The target was a thioredoxin domain-containing protein from Methanocorpusculum.

Target sequence: MRIDSDLPAQPTEALPILALDEANFNTFTLQIPALVIDFFTDWCGSCRFFAEIFSDVSLEYPEIQFCICNTEENSRIAAELRIRAVPTLMFIKNGTVVKICNGALSKEEFREDLNSVFRT

Starting minibinder sequence: MEELLRELRRARTEEELWRAFRRILREAARILREGRPSPEARRAALEALQEASRIMAENFGLEEFRERDRRYLLSQ

In silico complex, binder last:
């Protein structure tokens, strides 16, 4: 049938990256036991660079829900959480913010933080 | 999850809406926290939560829904 040379990779445990907004934010952040959120804006160059890292690393951590939140579209959330710069990475464990990182991380820095927060 | 969403869509009173929404929350918690769901079951639970939140926000407005939802979830 097909020659097995360049079939698209199908991640067996890939989870969708979830877009958070003002309607669903509380439900997901308080209900899901392990979350990490990338706060971004559309016209932020470092946000676009980090988004690729965020997406790639998400494939390595199926037990963690990776989420994104556009701070321009969700300004009330950004204000309540005091998000002052983008990209900002927020780690939530059992409904509690346990770590905040300002600025883009390398893949290795991001893996180290995920392991420290969620895989100890 | 589809049956619980149908119940939410048919709700006519505030009490019926919150009862149906809370049933969705409880079933999603069972799937996401205590079970070991297949990727399909997990995705279905997440999609149900997303749709349910949208319905509640449309019926109550964002501020009332966010406040009552947060209060309920923090009490659990």
């Amino acid at each position: 049938m097909r020659i097995d040379s360049d079939l698209p990779a199908q991640p067996t445990e890939a989870l969708p990256i979830l877009a958070l907004d003002e309607a669903n934010f509380n439900t997901f952040t308080l209900q899901i036991p392990a979350l990490v959120i990338d706060f971004f804006t559309d016209w932020c160059g470092s946000c676009r660079f980090f988004a690729e890292i965020f997406s790639d690393v998400s494939l390595e951590y199926p037990e963690i829900q990776f989420c994104i939140c556009n701070t321009e579209e969700n300004s009330r959330i950004a204000a309540e959480l005091r998000i002052r710069a983008v990209p900002t990475l927020m780690f939530i464990k059992n409904g509690t913010v346990v770590k905040i990182c300002n600025g883009a991380l390398s893949k290795e820095e991001f893996r180290e933080d995920l392991n420290s927060v969620f895989r100890t | 999850m589809e049956e619980l969403l149908r119940e939410l869509r048919r709700a006519r009173t505030e009490e019926e809406l919150w009862r149906a929404f809370r049933r969705i929350l409880r079933e999603a918690a069972r799937i996401l926290r205590e079970g070991r769901p297949s990727p399909e079951a997990r995705r279905a639970a997440l999609e149900a939560l997303q749709e349910a939140s949208r319905i509640m926000a449309e019926n109550f407005g964002l501020e009332e829904f966010r406040e009552r939802d947060r209060r309920y979830l923090l009490s659990q």

All structures and effects were computed rather than measured, with each effect obtained by comparing predicted interfaces.

## Step 1: R42→K, E63→L

In binder helix 3, R42 touched target L15 and hydrogen-bonded to Q65. In helix 4, E63 formed a salt bridge with target R76. With R42→K and E63→L applied, binding was predicted to fall sharply. No reliable binding mode emerged. Lysine offers fewer hydrogen bonds and leucine cannot pair with a charge, so either mutation could have been responsible.

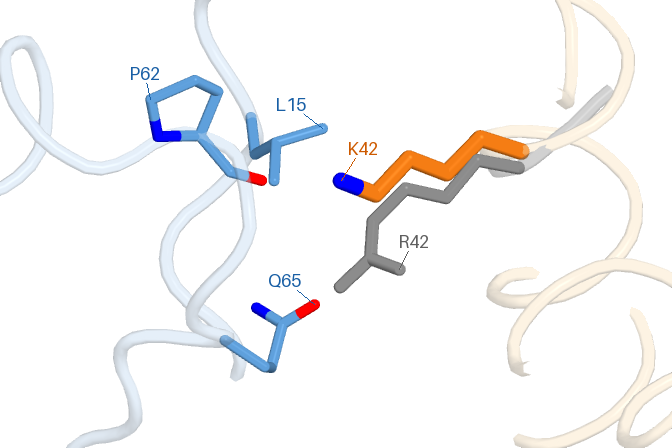
R42→K overlaid on the earlier pose near target L15, P62 and Q65, with the old side chain gray, the new orange and target residues blue. Each close-up shows one of several predicted models, with close polar atoms joined by dashes; the description keeps to bonds found in a majority of the models.

## Step 2: Q50→R

Binder Q50, in helix 3, rested against target F28. The prediction placed Q50→R far below the starting design. The complex had no dependable pose, perhaps because a long, charged side chain fitted poorly beside this aromatic ring.

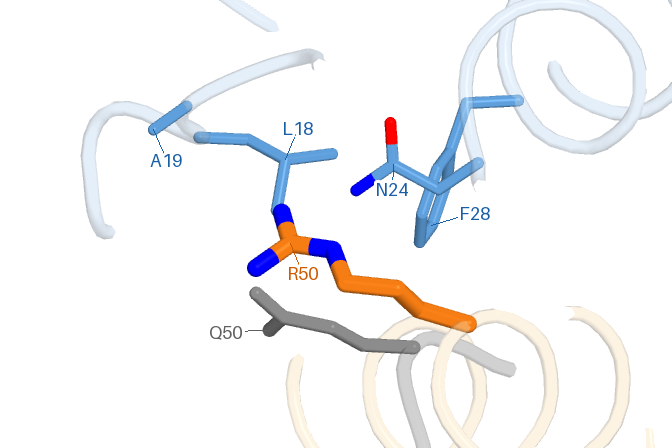
Q50→R overlaid on the earlier pose near target L18, A19, N24 and F28.

## Step 3: L25→R, R33→M, R66→K

In binder helix 2, L25 and R33 hydrogen-bonded to target Q31, and R33 also touched P33. In helix 4, R66 hydrogen-bonded to target E22 and N26 and paired with E80, but lay near the like-charged R76. For these three mutations, predicted binding went down steeply. With no trustworthy pose, their effects could not be separated.

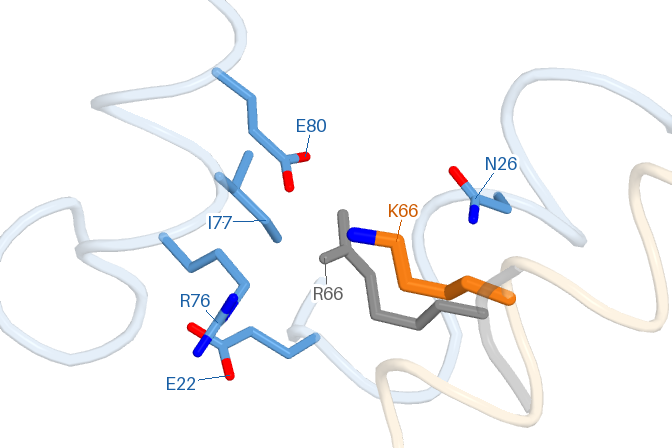
R66→K overlaid on the earlier pose near target E22, N26, R76 and E80.

## Step 4: S53→Y, L62→Q, L73→F

Binder S53, in helix 3, touched target N24 and hydrogen-bonded to T27. In helix 4, L62 met target E22 and A23, while L73 met T27 and L30. Modelled binding deteriorated greatly relative to the start. The binder found no convincing placement, possibly because two added rings crowded the target helix around T27.

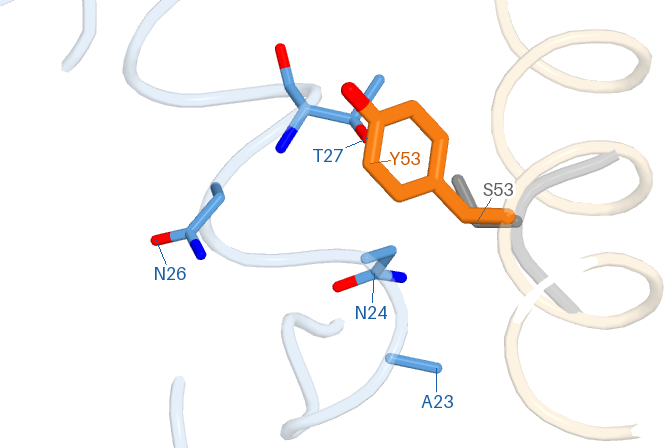
S53→Y overlaid on the earlier pose near target A23, N24, N26 and T27.

## Step 5: L46→T

Binder L46, in helix 3, lay against target F28. The predicted outcome of L46→T was a large loss of affinity. No reliable complex formed in the model. Shorter and more polar, threonine probably covered the ring less well.

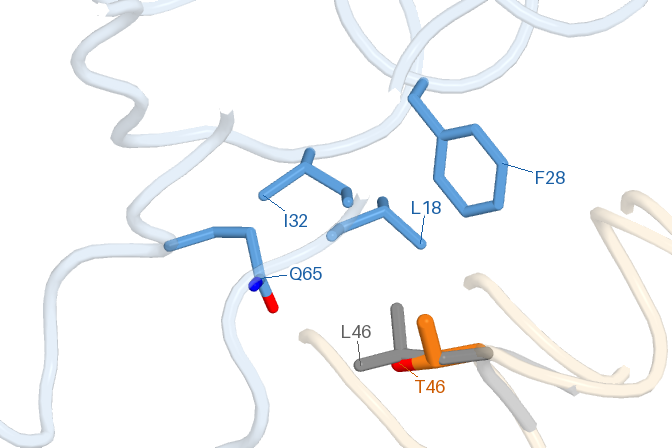
L46→T overlaid on the earlier pose near target L18, F28, I32 and Q65.

## Step 6: L49→I

One helical turn along, binder L49 also touched target F28. When L49→I was applied, binding was predicted to rise greatly, making this the best design so far. I49 reached both F28 and T27. Binder S53 gained contact with target A23, and L73 with Q31, although R66 lost its backbone hydrogen bond to N26. The differently branched hydrophobic side chain may have seated the helices more snugly.

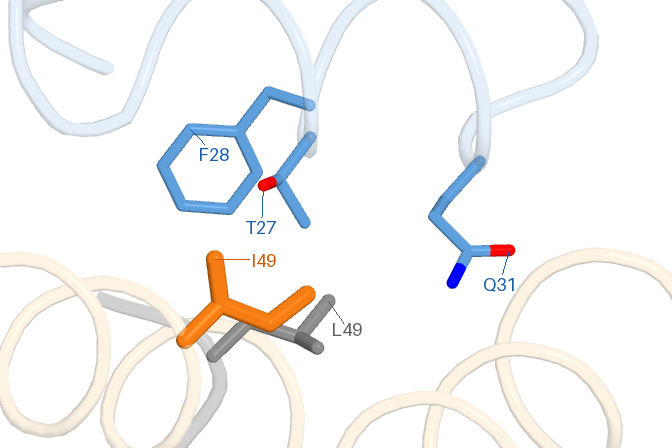
L49→I beside target T27, F28 and Q31.

## Step 7: I49→L, S53→V, R66→S

Binder I49 touched target T27 and F28, and S53 touched A23 and N24. R66 still engaged target E22 and E80, close to R76. The prediction put this combination above the best design so far, and it was carried forward.

The restored L49 touched only F28, but V53 spanned target A23, N24 and T27, and binder L46 reached I32. S66 gave up the salt bridge and hydrogen-bonded to target N26. Valine may have taken over the packing against T27 while serine relieved repulsion from R76, though neither was tested alone.

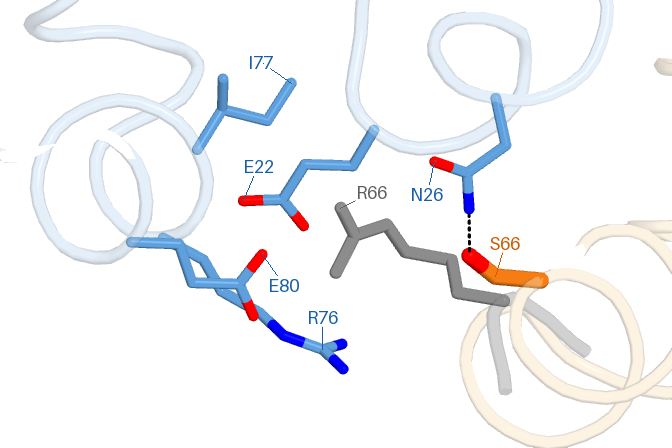
R66→S near target E22, N26, R76 and E80.

## Step 8: L62→A, L74→A

In binder helix 4, L62 touched target E22 and A23, and L74 touched L30. With both shortened to alanine, predicted binding went down. A62 retained only A23, A74 had no lasting contact, and binder L73 lost target Q31. Reduced hydrophobic coverage probably outweighed a new hydrogen bond from S66 to the target's E22 backbone.

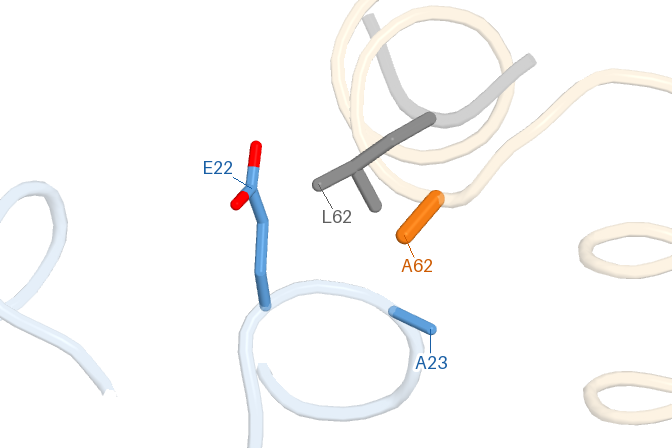
L62→A beside target E22 and A23.

## Step 9: R33→L, D69→Q, L73→P

Binder R33 touched target Q31. In helix 4, D69 hydrogen-bonded to target T27, and L73 covered T27, L30 and Q31. Modelled binding deteriorated severely against the best design so far. No pose was credible. Proline may have disrupted helix 4, but the other mutations could also have contributed.

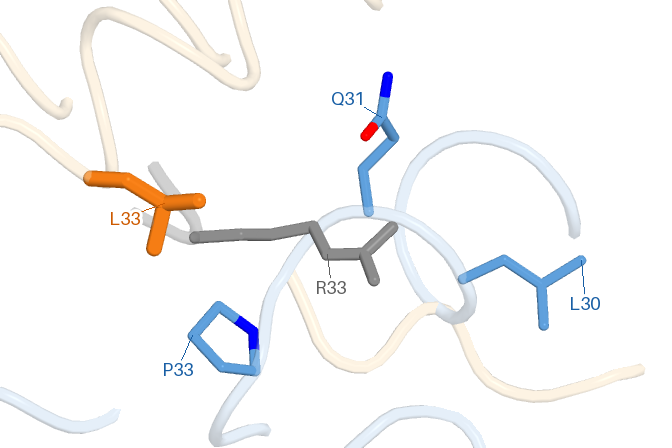
R33→L overlaid on the earlier pose near target L30, Q31 and P33.

## Step 10: Q50→R, V53→A, A57→H

Along binder helix 3, Q50 touched target F28 and hydrogen-bonded to N24, V53 covered A23, N24 and T27, and A57 grazed A23. The predicted outcome was a large loss of affinity. The binder adopted another pose, with R50 against target T12 and A14, A53 brushing A14 to P16, and H57 making no persistent contact. As in step 2, arginine may have been unsuited to the site beside F28.

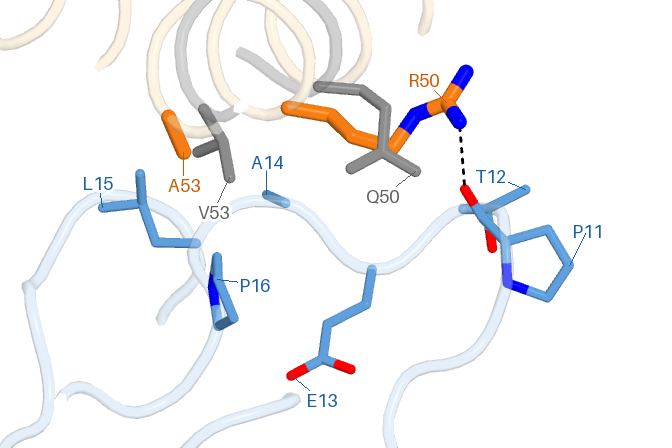
Q50→R and V53→A near target P11 to P16, with the old binder overlaid on the new pose.

## Step 11: L25→H

The backbone of binder L25 hydrogen-bonded to target Q31. With L25→H applied, binding was expected to drop sharply. The pose shifted, and H25 touched target P33 and hydrogen-bonded to the backbone of target E63. Binder L46 lost target I32, while S66 and R70 both lost N26. Histidine's new partners apparently came at the expense of the wider fit.

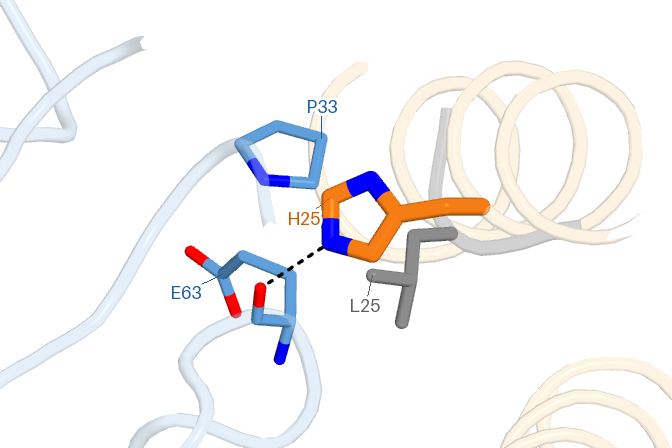
L25→H near target P33 and E63, with the old binder overlaid on the new pose.

## Step 12: P39→Y, L46→M

In binder helix 3, P39 had no consistent target contact, while L46 touched target F28 and I32. The prediction ranked this pair above the best design so far, and both mutations were kept.

Y39 lay against target E13 and L15, and M46 added Q65 to leucine's contacts. Binder R42 gained a hydrogen bond to the target's E13 backbone, and Q50 reached L18. The ring probably extended the interface along the target loop, while flexible methionine preserved the hydrophobic reach that threonine lacked. Their separate contributions remained unknown.

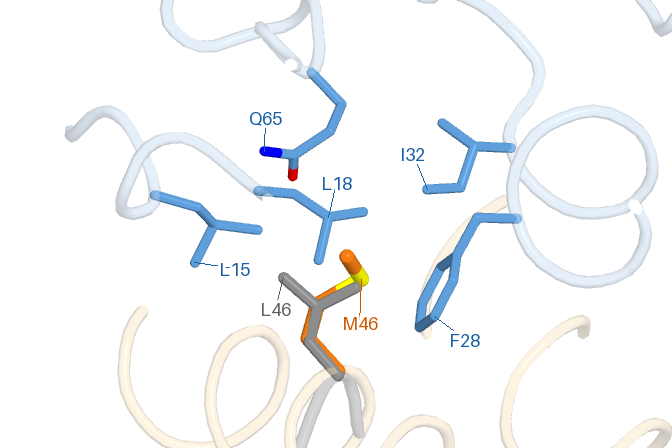
L46→M near target L15, L18, F28, I32 and Q65, with the old binder overlaid on the new pose.

## Step 13: L25→S, L49→Y, L73→V

Binder L25 touched and hydrogen-bonded to target Q31, L49 met F28, and L73 covered T27, L30 and Q31. With all three replaced, predicted binding fell steeply. No dependable arrangement emerged. Tyrosine may have crowded F28, while the two smaller residues may have left gaps around Q31.

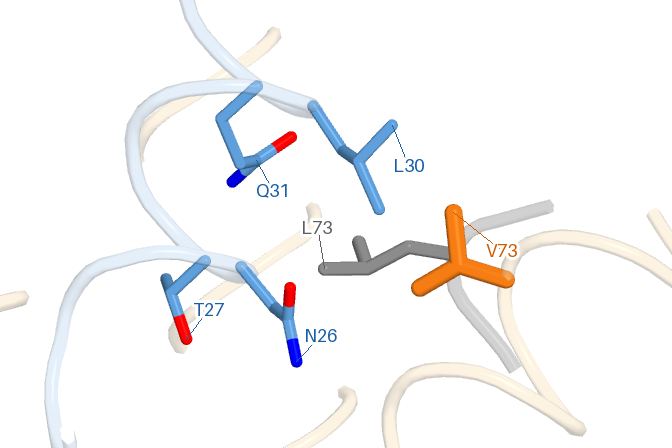
L73→V overlaid on the earlier pose near target N26, T27, L30 and Q31.

## Step 14: R42→G, D69→E

Binder R42 touched target P11 and L15 and hydrogen-bonded to the backbones of E13 and P62. D69 hydrogen-bonded to target T27. Modelled binding weakened relative to the best design so far. G42 only grazed L15. E69 kept the bond to T27, but binder S66 and R70 lost target N26, and L73 lost T27. Either removing arginine's anchoring or lengthening residue 69 could have caused the decline.

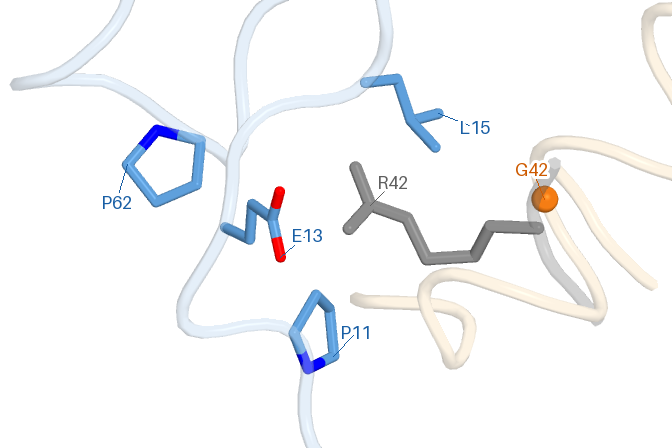
R42→G near target P11, E13, L15 and P62.

## Step 15: D69→Q

Binder D69 made its hydrogen bond to target T27 through a short, acidic side chain. The predicted outcome of D69→Q was a large loss of affinity. Yet Q69 touched T27 and hydrogen-bonded to both its side chain and backbone. Binder E63 also gained a salt bridge to target R76, while L73 lost Q31. These contacts did not explain so large a drop.

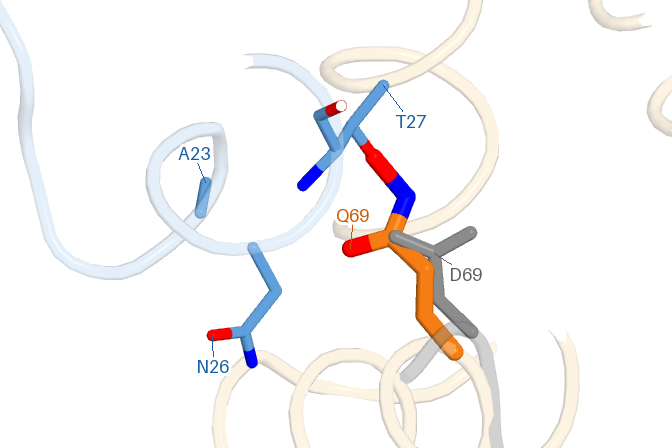
D69→Q near target A23, N26 and T27.

## Step 16: R43→K, F65→W, R70→E

Binder R43, in helix 3, touched target P16. In helix 4, F65 grazed target A23 and T27, and R70 lay against N26. With these mutations applied, binding was predicted to go down. W65 touched A23 and hydrogen-bonded to its backbone, but K43 merely brushed L15, and binder S66 lost its bond to N26. E70 sat near target E80, so charge repulsion plausibly contributed.

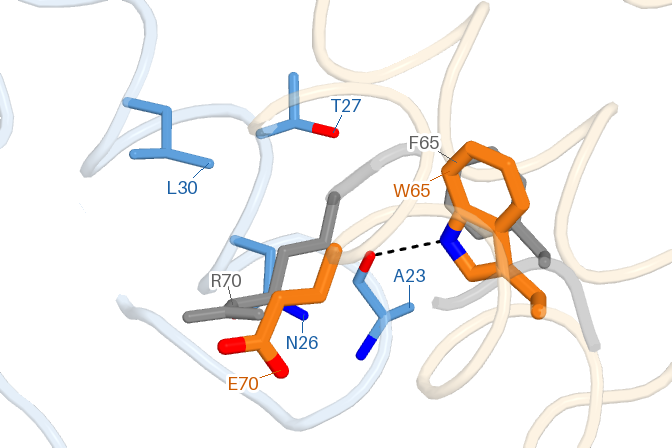
F65→W and R70→E near target A23, N26, T27 and L30.

## The final design

The best design overall came from step 12. It differed from the start by P39→Y, L46→M, S53→V and R66→S, and was predicted to bind far better, with a confidently modelled interface.

Final sequence: MEELLRELRRARTEEELWRAFRRILREAARILREGRPSYEARRAAMEALQEAVRIMAENFGLEEFSERDRRYLLSQ

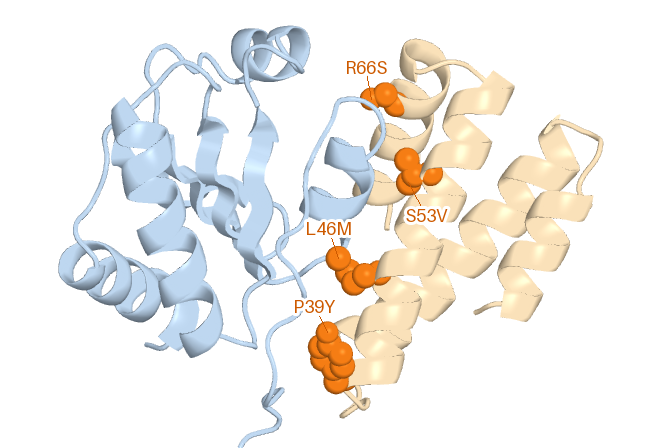
The final complex, with the target pale blue, the binder pale orange and side chains differing from the start as orange spheres.

## What the target wants

The predictions favored hydrophobic coverage of the target's A23 to I32 stretch, especially F28. On binder helix 3, this meant methionine or leucine at 46, leucine or isoleucine at 49, glutamine at 50 and compact valine at 53. Leucines at 25, 62, 73 and 74 covered the margins.

Around this core, the favored design placed Y39, R42 and R43 along the target's P11 to P16 loop. Binder S66 and R70 met target N26, D69 bonded to T27, and R33 to Q31. Many of these preferences rested on combined mutations and so remained tentative.

The clearest substitutions to avoid, each predicted to be very costly alone, were histidine at 25, threonine at 46, arginine at 50 and glutamine at 69. Combined mutations also argued against large rings at 49 and 53, shortened leucines, proline in helix 4 and an acid near target E80. Extra hydrogen bonds did not by themselves ensure better predicted binding.